# Side-chain swaps in a nanobody against the protease Prp

The target was the ribosomal processing cysteine protease Prp from Eubacteriales.

Target sequence: MIQAIFFKNNENIIGFEIKNHGRDIVCSAVSILSLNTVNSLEAFTDAKYSVDYDTNGGFLKCIINKNSLCEKAILLLSSLELGLKGIEIEYPKDISLKYKEV

Starting nanobody, numbered sequentially: EVQLVESGGGLVQPGGSLRLSCAASDYRFSFALVGWYRQAPGKGREFVAAILGFSNPKYADSVKGRFTISRDNSKNTVYLQMNSLRAEDTAVYYCAAQASMGGDPAYWGQGTQVTVSS

Structure prediction before any mutation:
Amino acid sequence: MIQAIFFKNNENIIGFEIKNHGRDIVCSAVSILSLNTVNSLEAFTDAKYSVDYDTNGGFLKCIINKNSLCEKAILLLSSLELGLKGIEIEYPKDISLKYKEV
Amino acid sequence: EVQLVESGGGLVQPGGSLRLSCAASDYRFSFALVGWYRQAPGKGREFVAAILGFSNPKYADSVKGRFTISRDNSKNTVYLQMNSLRAEDTAVYYCAAQASMGGDPAYWGQGTQVTVSS
Repeated sequence: MIQAIFFKNNENIIGFEIKNHGRDIVCSAVSILSLNTVNSLEAFTDAKYSVDYDTNGGFLKCIINKNSLCEKAILLLSSLELGLKGIEIEYPKDISLKYKEV
Repeated sequence: EVQLVESGGGLVQPGGSLRLSCAASDYRFSFALVGWYRQAPGKGREFVAAILGFSNPKYADSVKGRFTISRDNSKNTVYLQMNSLRAEDTAVYYCAAQASMGGDPAYWGQGTQVTVSS
């Protein structure tokens, strides 16, 4: 089961962590949405962010530096949450979303 | 069909430099985890460096500060710049890629030989 954690600061999503990537179709959907979010933060925003990942796969974490939060970065992370919620509804046995205040 | 082609290997003296290239056909590296691995004679394959998406590199401790992984989106190519080469860097270097974060690399190149010798 894929575990997705969204990190919140007040009402804003400022990061995410995804682990235990599993089934091919669900894993592929989660992978492209999360990688596109990381790429979009780089391409479209001036936000400073950290990324950590396992080079063997199965782990990806991205957190925005609080000093560099901007509307574009918050929107991109909220868009990821929207997409992953849709996947959880369709595949509730394959992915679980959780939230953690930071 | 996806194919990865390494180039840039060769013979170099200790302290020298080489730049390896990995070009892909029918595959976009920007949506992938791309890695360089190496295998020395009589040893297992080991991780060297990786890049996730546009600009998120990681390195093995043994090469940190000497090797730089990078990408050129316009050429769909990933590079490994190797500086301050040592005899222990002698190995076959492999490029590998995966689009999914769920497992081992799905695609491997055939490898390029790097030899560091006087």

All structures and effects on binding were judged by computational prediction rather than measured.

## The binding loops along the target's helix and strand

The first mutant, G53→Q with G102→S, was predicted to bind worse than the start. In CDR2, Q53 reached target V38, while S102 in CDR3 hydrogen-bonded to target H21. However, binder L52 left target L35, and binder F54 lost its packing and backbone hydrogen bond with target N39, possibly outweighing the gains.

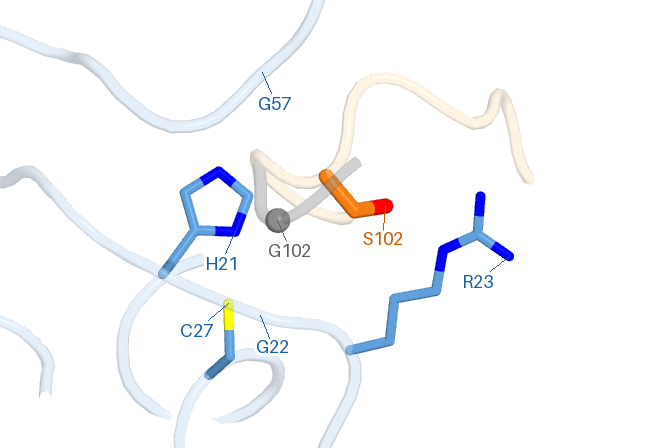
G102→S near target H21, G22 and C27, with the old side chain gray, the new one orange and target residues blue. Here and below, any dashes link polar atoms that lie close in one sampled model; the text counts only contacts that most of the models share.

With G53→M and S100→T, the modelled interface deteriorated. M53 lay against target L35, V38 and N39, and T100 against target S28 and S31. Binder L52 again left target L35 and the F54 hydrogen bond broke, suggesting that a side chain at 53 displaced its neighbors.

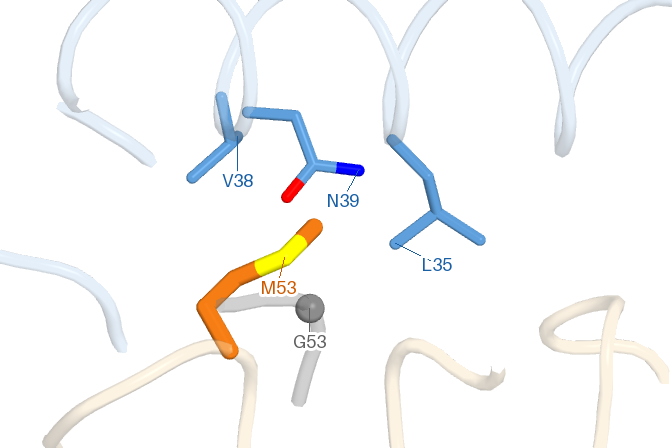
G53→M beside target L35, V38 and N39.

Combining A50→Q, L52→F and A99→L was computed to be highly unfavorable. Binder A50 had hydrogen-bonded through its backbone to target Y53, and L52 had rested on target L35 and Y53. Larger residues may have crowded this spot, but no reliable binding geometry emerged to show it.

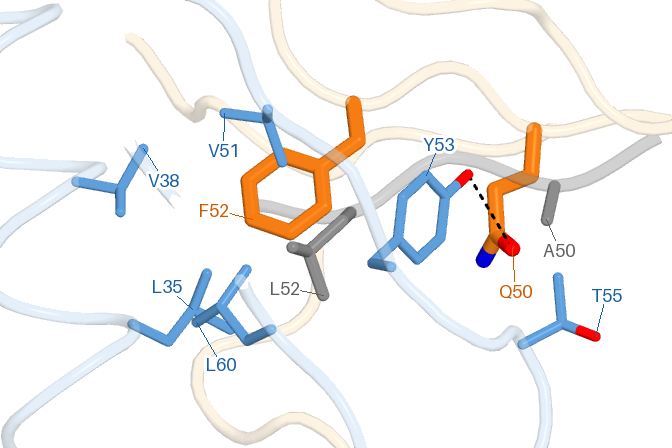
L52→F and A50→Q near target L35, Y53 and T55.

A mutant bearing F31→L, L52→H and D104→L was predicted to bind far worse. The swaps shrank the CDR1 side chain on target I32 and put a polar ring against target L35 and Y53. Its placement was too uncertain to assign blame.

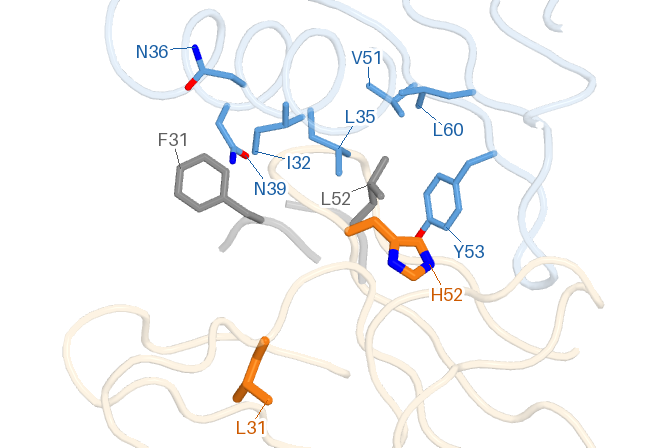
L52→H and F31→L, overlaid on the earlier pose, near target I32, L35 and Y53.

The modelled interface deteriorated sharply with L33→V, N56→G and G103→F. Binder L33 had covered target Y53 and T55, and binder N56 had packed on target V51. Trimming both plausibly weakened the hold on this strand, although the mutant could not be placed with confidence.

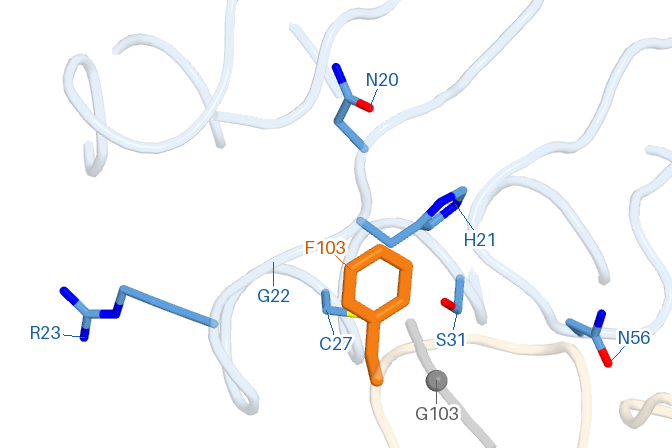
G103→F, overlaid on the earlier pose, near target H21, G22 and N56.

Pairing F54→Y with G102→D was computed to be unfavorable. Y54 kept its contact with target E42 but lost target N39. D102 touched target H21 and C27, yet its negative charge sat near target D24, where repulsion would be expected.

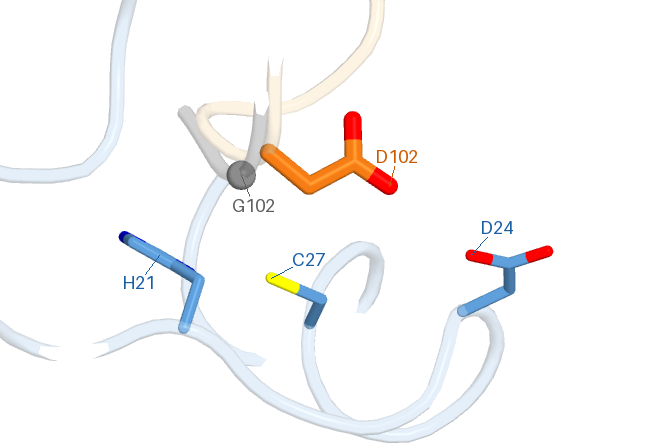
G102→D beside target H21, D24 and C27.

Three CDR2 swaps, A50→V, I51→Q and P57→E, were together predicted to bind worse. V50 packed on target Y53 and T55 but lacked the alanine's backbone hydrogen bond. Binder L33 lost target T55, and the bond from binder F54 to target N39 disappeared. Positions 51 and 57 remained peripheral.

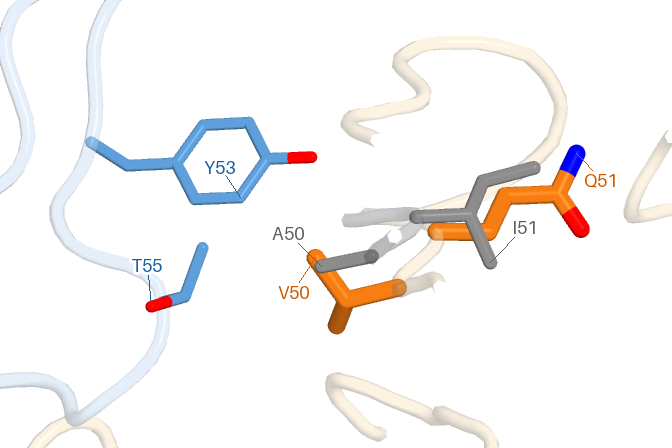
A50→V and I51→Q near target Y53 and T55.

## CDR3 and its surroundings

With A99→L, S100→L and G103→S in CDR3, the modelled interface improved, and this mutant became the best design so far. Where serine had made little contact, L100 packed on target L60 and paired its backbone with target G58, taking over that bond from binder M101. The methionine moved from target H21 to I18. S103 hydrogen-bonded to the backbone of target G22, while L99 only grazed the helix. The loop had apparently settled into a more hydrophobic fit, though no single swap could be credited.

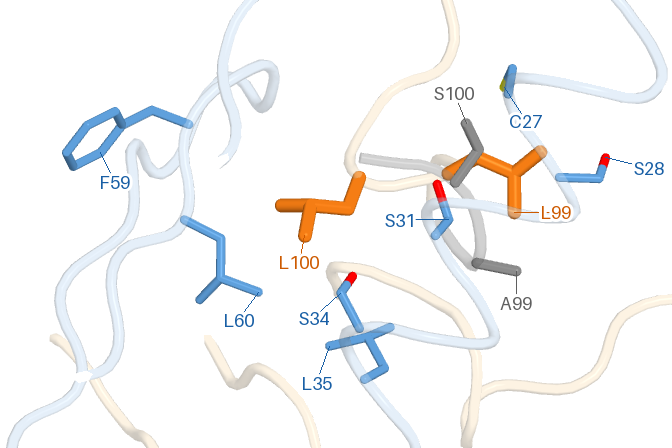
S100→L and A99→L near target S28, S31 and L60.

A32→S with P57→D left predicted binding about the same, and neither was kept. Before and after, binder positions 32 and 57 only brushed target L35 and Y53, respectively, which may explain the tolerance.

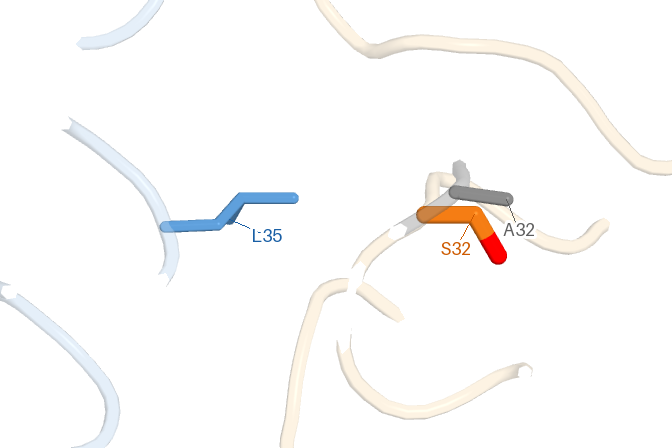
A32→S beside target L35.

The mutant carrying L33→F and P57→S was predicted to bind worse. F33 covered target Y53 and T55 as leucine had, but binder A50 lost target T55 and binder Q98 lost its hydrogen bond to the backbone of target N56. The ring may have been too bulky.

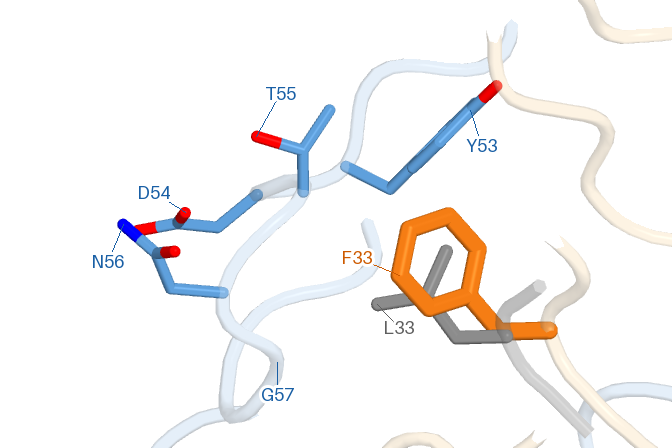
L33→F beside target Y53, T55 and N56.

Introducing Q98→R and M101→F was computed to be favorable, and both were carried forward. R98 preserved the hydrogen bond to the backbone of target N56. F101 retained methionine's packing on target I18 and G58 and extended it to V30, S31, F59 and L60. An aromatic ring filling this largely hydrophobic pocket was the likelier source of the gain, although it was not tested alone.

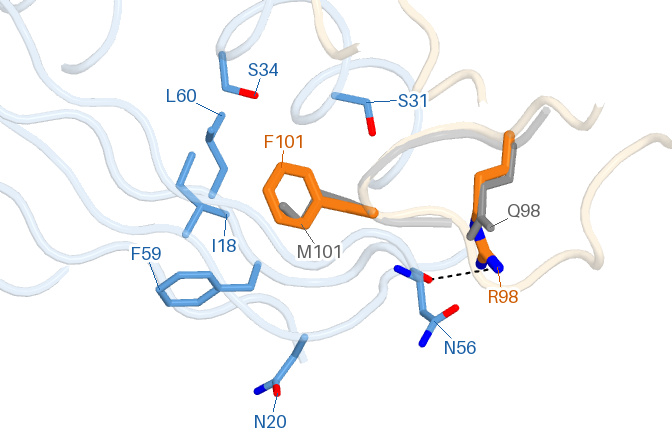
M101→F and Q98→R near target I18, S31, N56, F59 and L60.

## The target's strand and the neighboring helix

L33→I with N56→T made the modelled interface deteriorate relative to the best design so far. I33 still packed on target Y53 and T55, and T56 kept the asparagine's contacts while adding packing on target Y53. The contacts did not explain the decline.

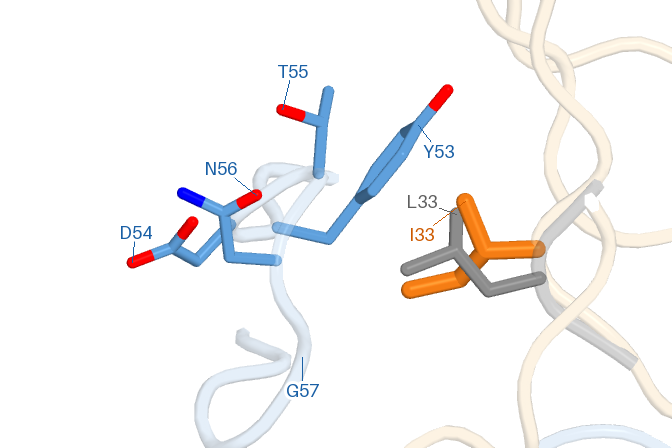
L33→I beside target Y53 and T55.

The CDR2 pair G53→F and S55→I was predicted to bind worse. F53 lay on target L35 and N39, and I55 reached target V38, V51 and Y53. Meanwhile, binder N56 lost target V51 and, as in the other mutants at 53, binder F54 lost its hydrogen bond to target N39. Glycine probably let the loop approach the helix closely.

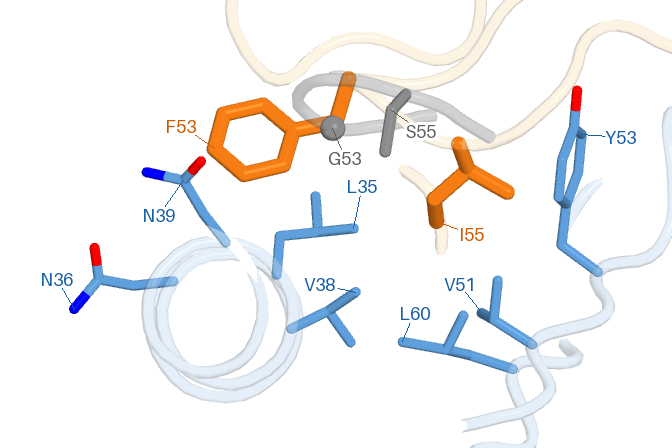
S55→I and G53→F near target L35, V38, N39 and Y53.

Together, L33→Q, K58→I and L100→Q were computed to be strongly unfavorable. Q33 added hydrogen bonds to the backbone of target D54 and T55. However, I58 could form neither lysine's salt bridge with target D52 nor its hydrogen bond to target Y53. Q100 lay on target S28, giving up the packing on target L60 and the backbone pairing with target G58. Either loss could have been costly.

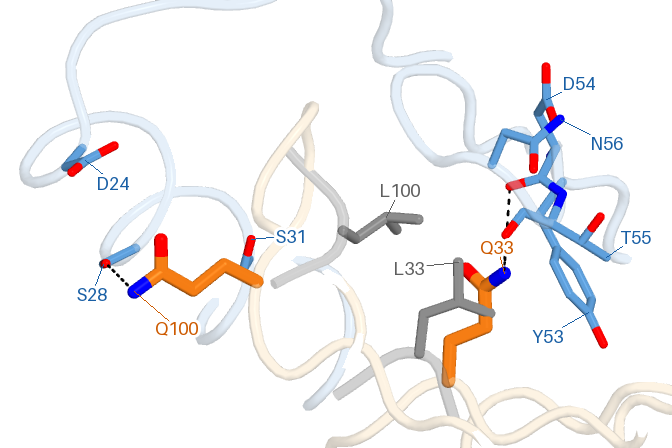
L33→Q and L100→Q near target S28, D54 and T55.

## The tip of CDR3 and the target's H21–G22 loop

P57→T with G102→S was predicted to bind better, giving a new best design so far. T57 stayed peripheral, and S102 only skimmed target H21, G22, C27 and S31, without glycine's backbone bond to H21. Binder S55 gained a hydrogen bond to target E42, perhaps through a small shift in CDR2. G102→S had also appeared in the unfavorable first mutant, so its own contribution remained unclear.

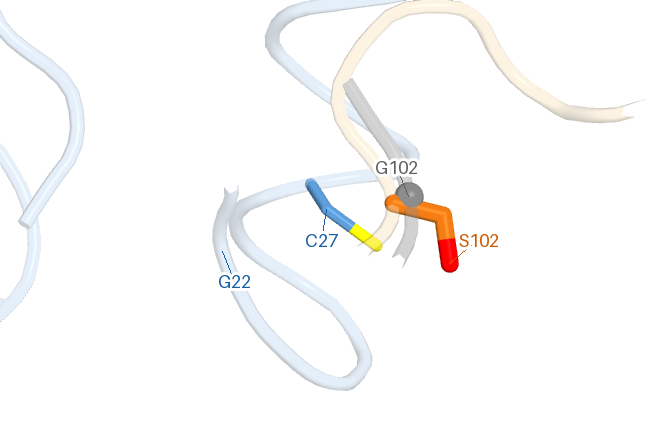
G102→S near target G22 and C27.

Reverting two positions with L100→S and S102→G caused a large deterioration of the modelled interface. S100 touched target C27 instead of G57 and L60, and G102 made only light contacts. Binder L99 left target S28 and S31, while the backbone of binder F101 switched from target G22 to G58. This suggested that L100 had held the loop in register.

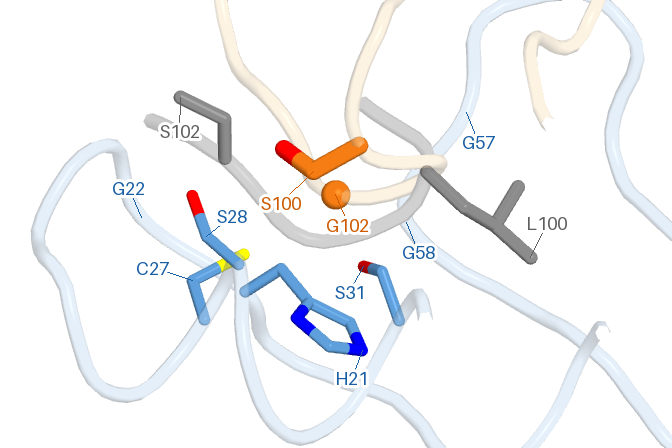
L100→S and S102→G near target G22, C27 and G58.

A mutant with L33→Q, F101→L and S103→N was predicted to bind much worse. Q33 again bonded to the target's backbone but no longer packed on target Y53. L101 reached target I2 and C27 while losing F59 and L60, and both it and N103 lacked the earlier hydrogen bonds to target G22. Poorer pocket filling and weaker anchoring may both have contributed.

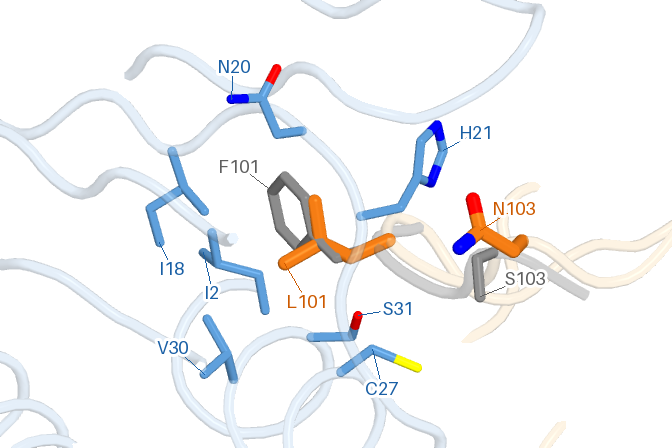
F101→L and S103→N near target I2, I18, H21 and C27.

## The resulting interface

The best design overall carried P57→T, Q98→R, A99→L, S100→L, M101→F, G102→S and G103→S. It was predicted to bind far better than the start, with a confidently modelled interface.

Final sequence: EVQLVESGGGLVQPGGSLRLSCAASDYRFSFALVGWYRQAPGKGREFVAAILGFSNTKYADSVKGRFTISRDNSKNTVYLQMNSLRAEDTAVYYCAARLLFSSDPAYWGQGTQVTVSS

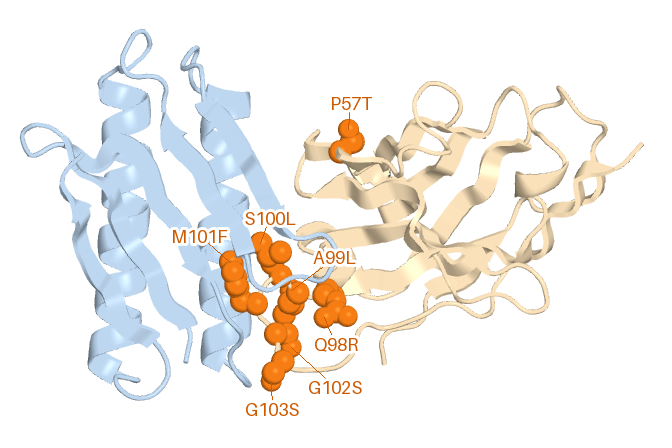
The final complex, with the target pale blue, the binder pale orange and side chains that differ from the start as orange spheres.

Although the swaps were always tested in groups, the predictions favored a hydrophobic CDR3 tip held by hydrogen bonds. This meant an aromatic residue at binder 101 among target I18, V30, F59 and L60, leucine at 100 against target L60, and a small hydroxyl side chain at 103 bonding to target G22.

Along the target's strand, they favored keeping binder L33 and a small A50 by target Y53 and T55, N56 against target V51, and a positive K58 opposite target D52. On the helix, they favored binder F31 on target I32, L52 on target L35, and F54 on target N39 and E42, with glycine at 53.

The predictions argued against added bulk at binder 50, 52 or 53, polar replacements at 33 or 100, and an acidic residue near target D24. New contacts generally did not pay when they displaced these existing ones.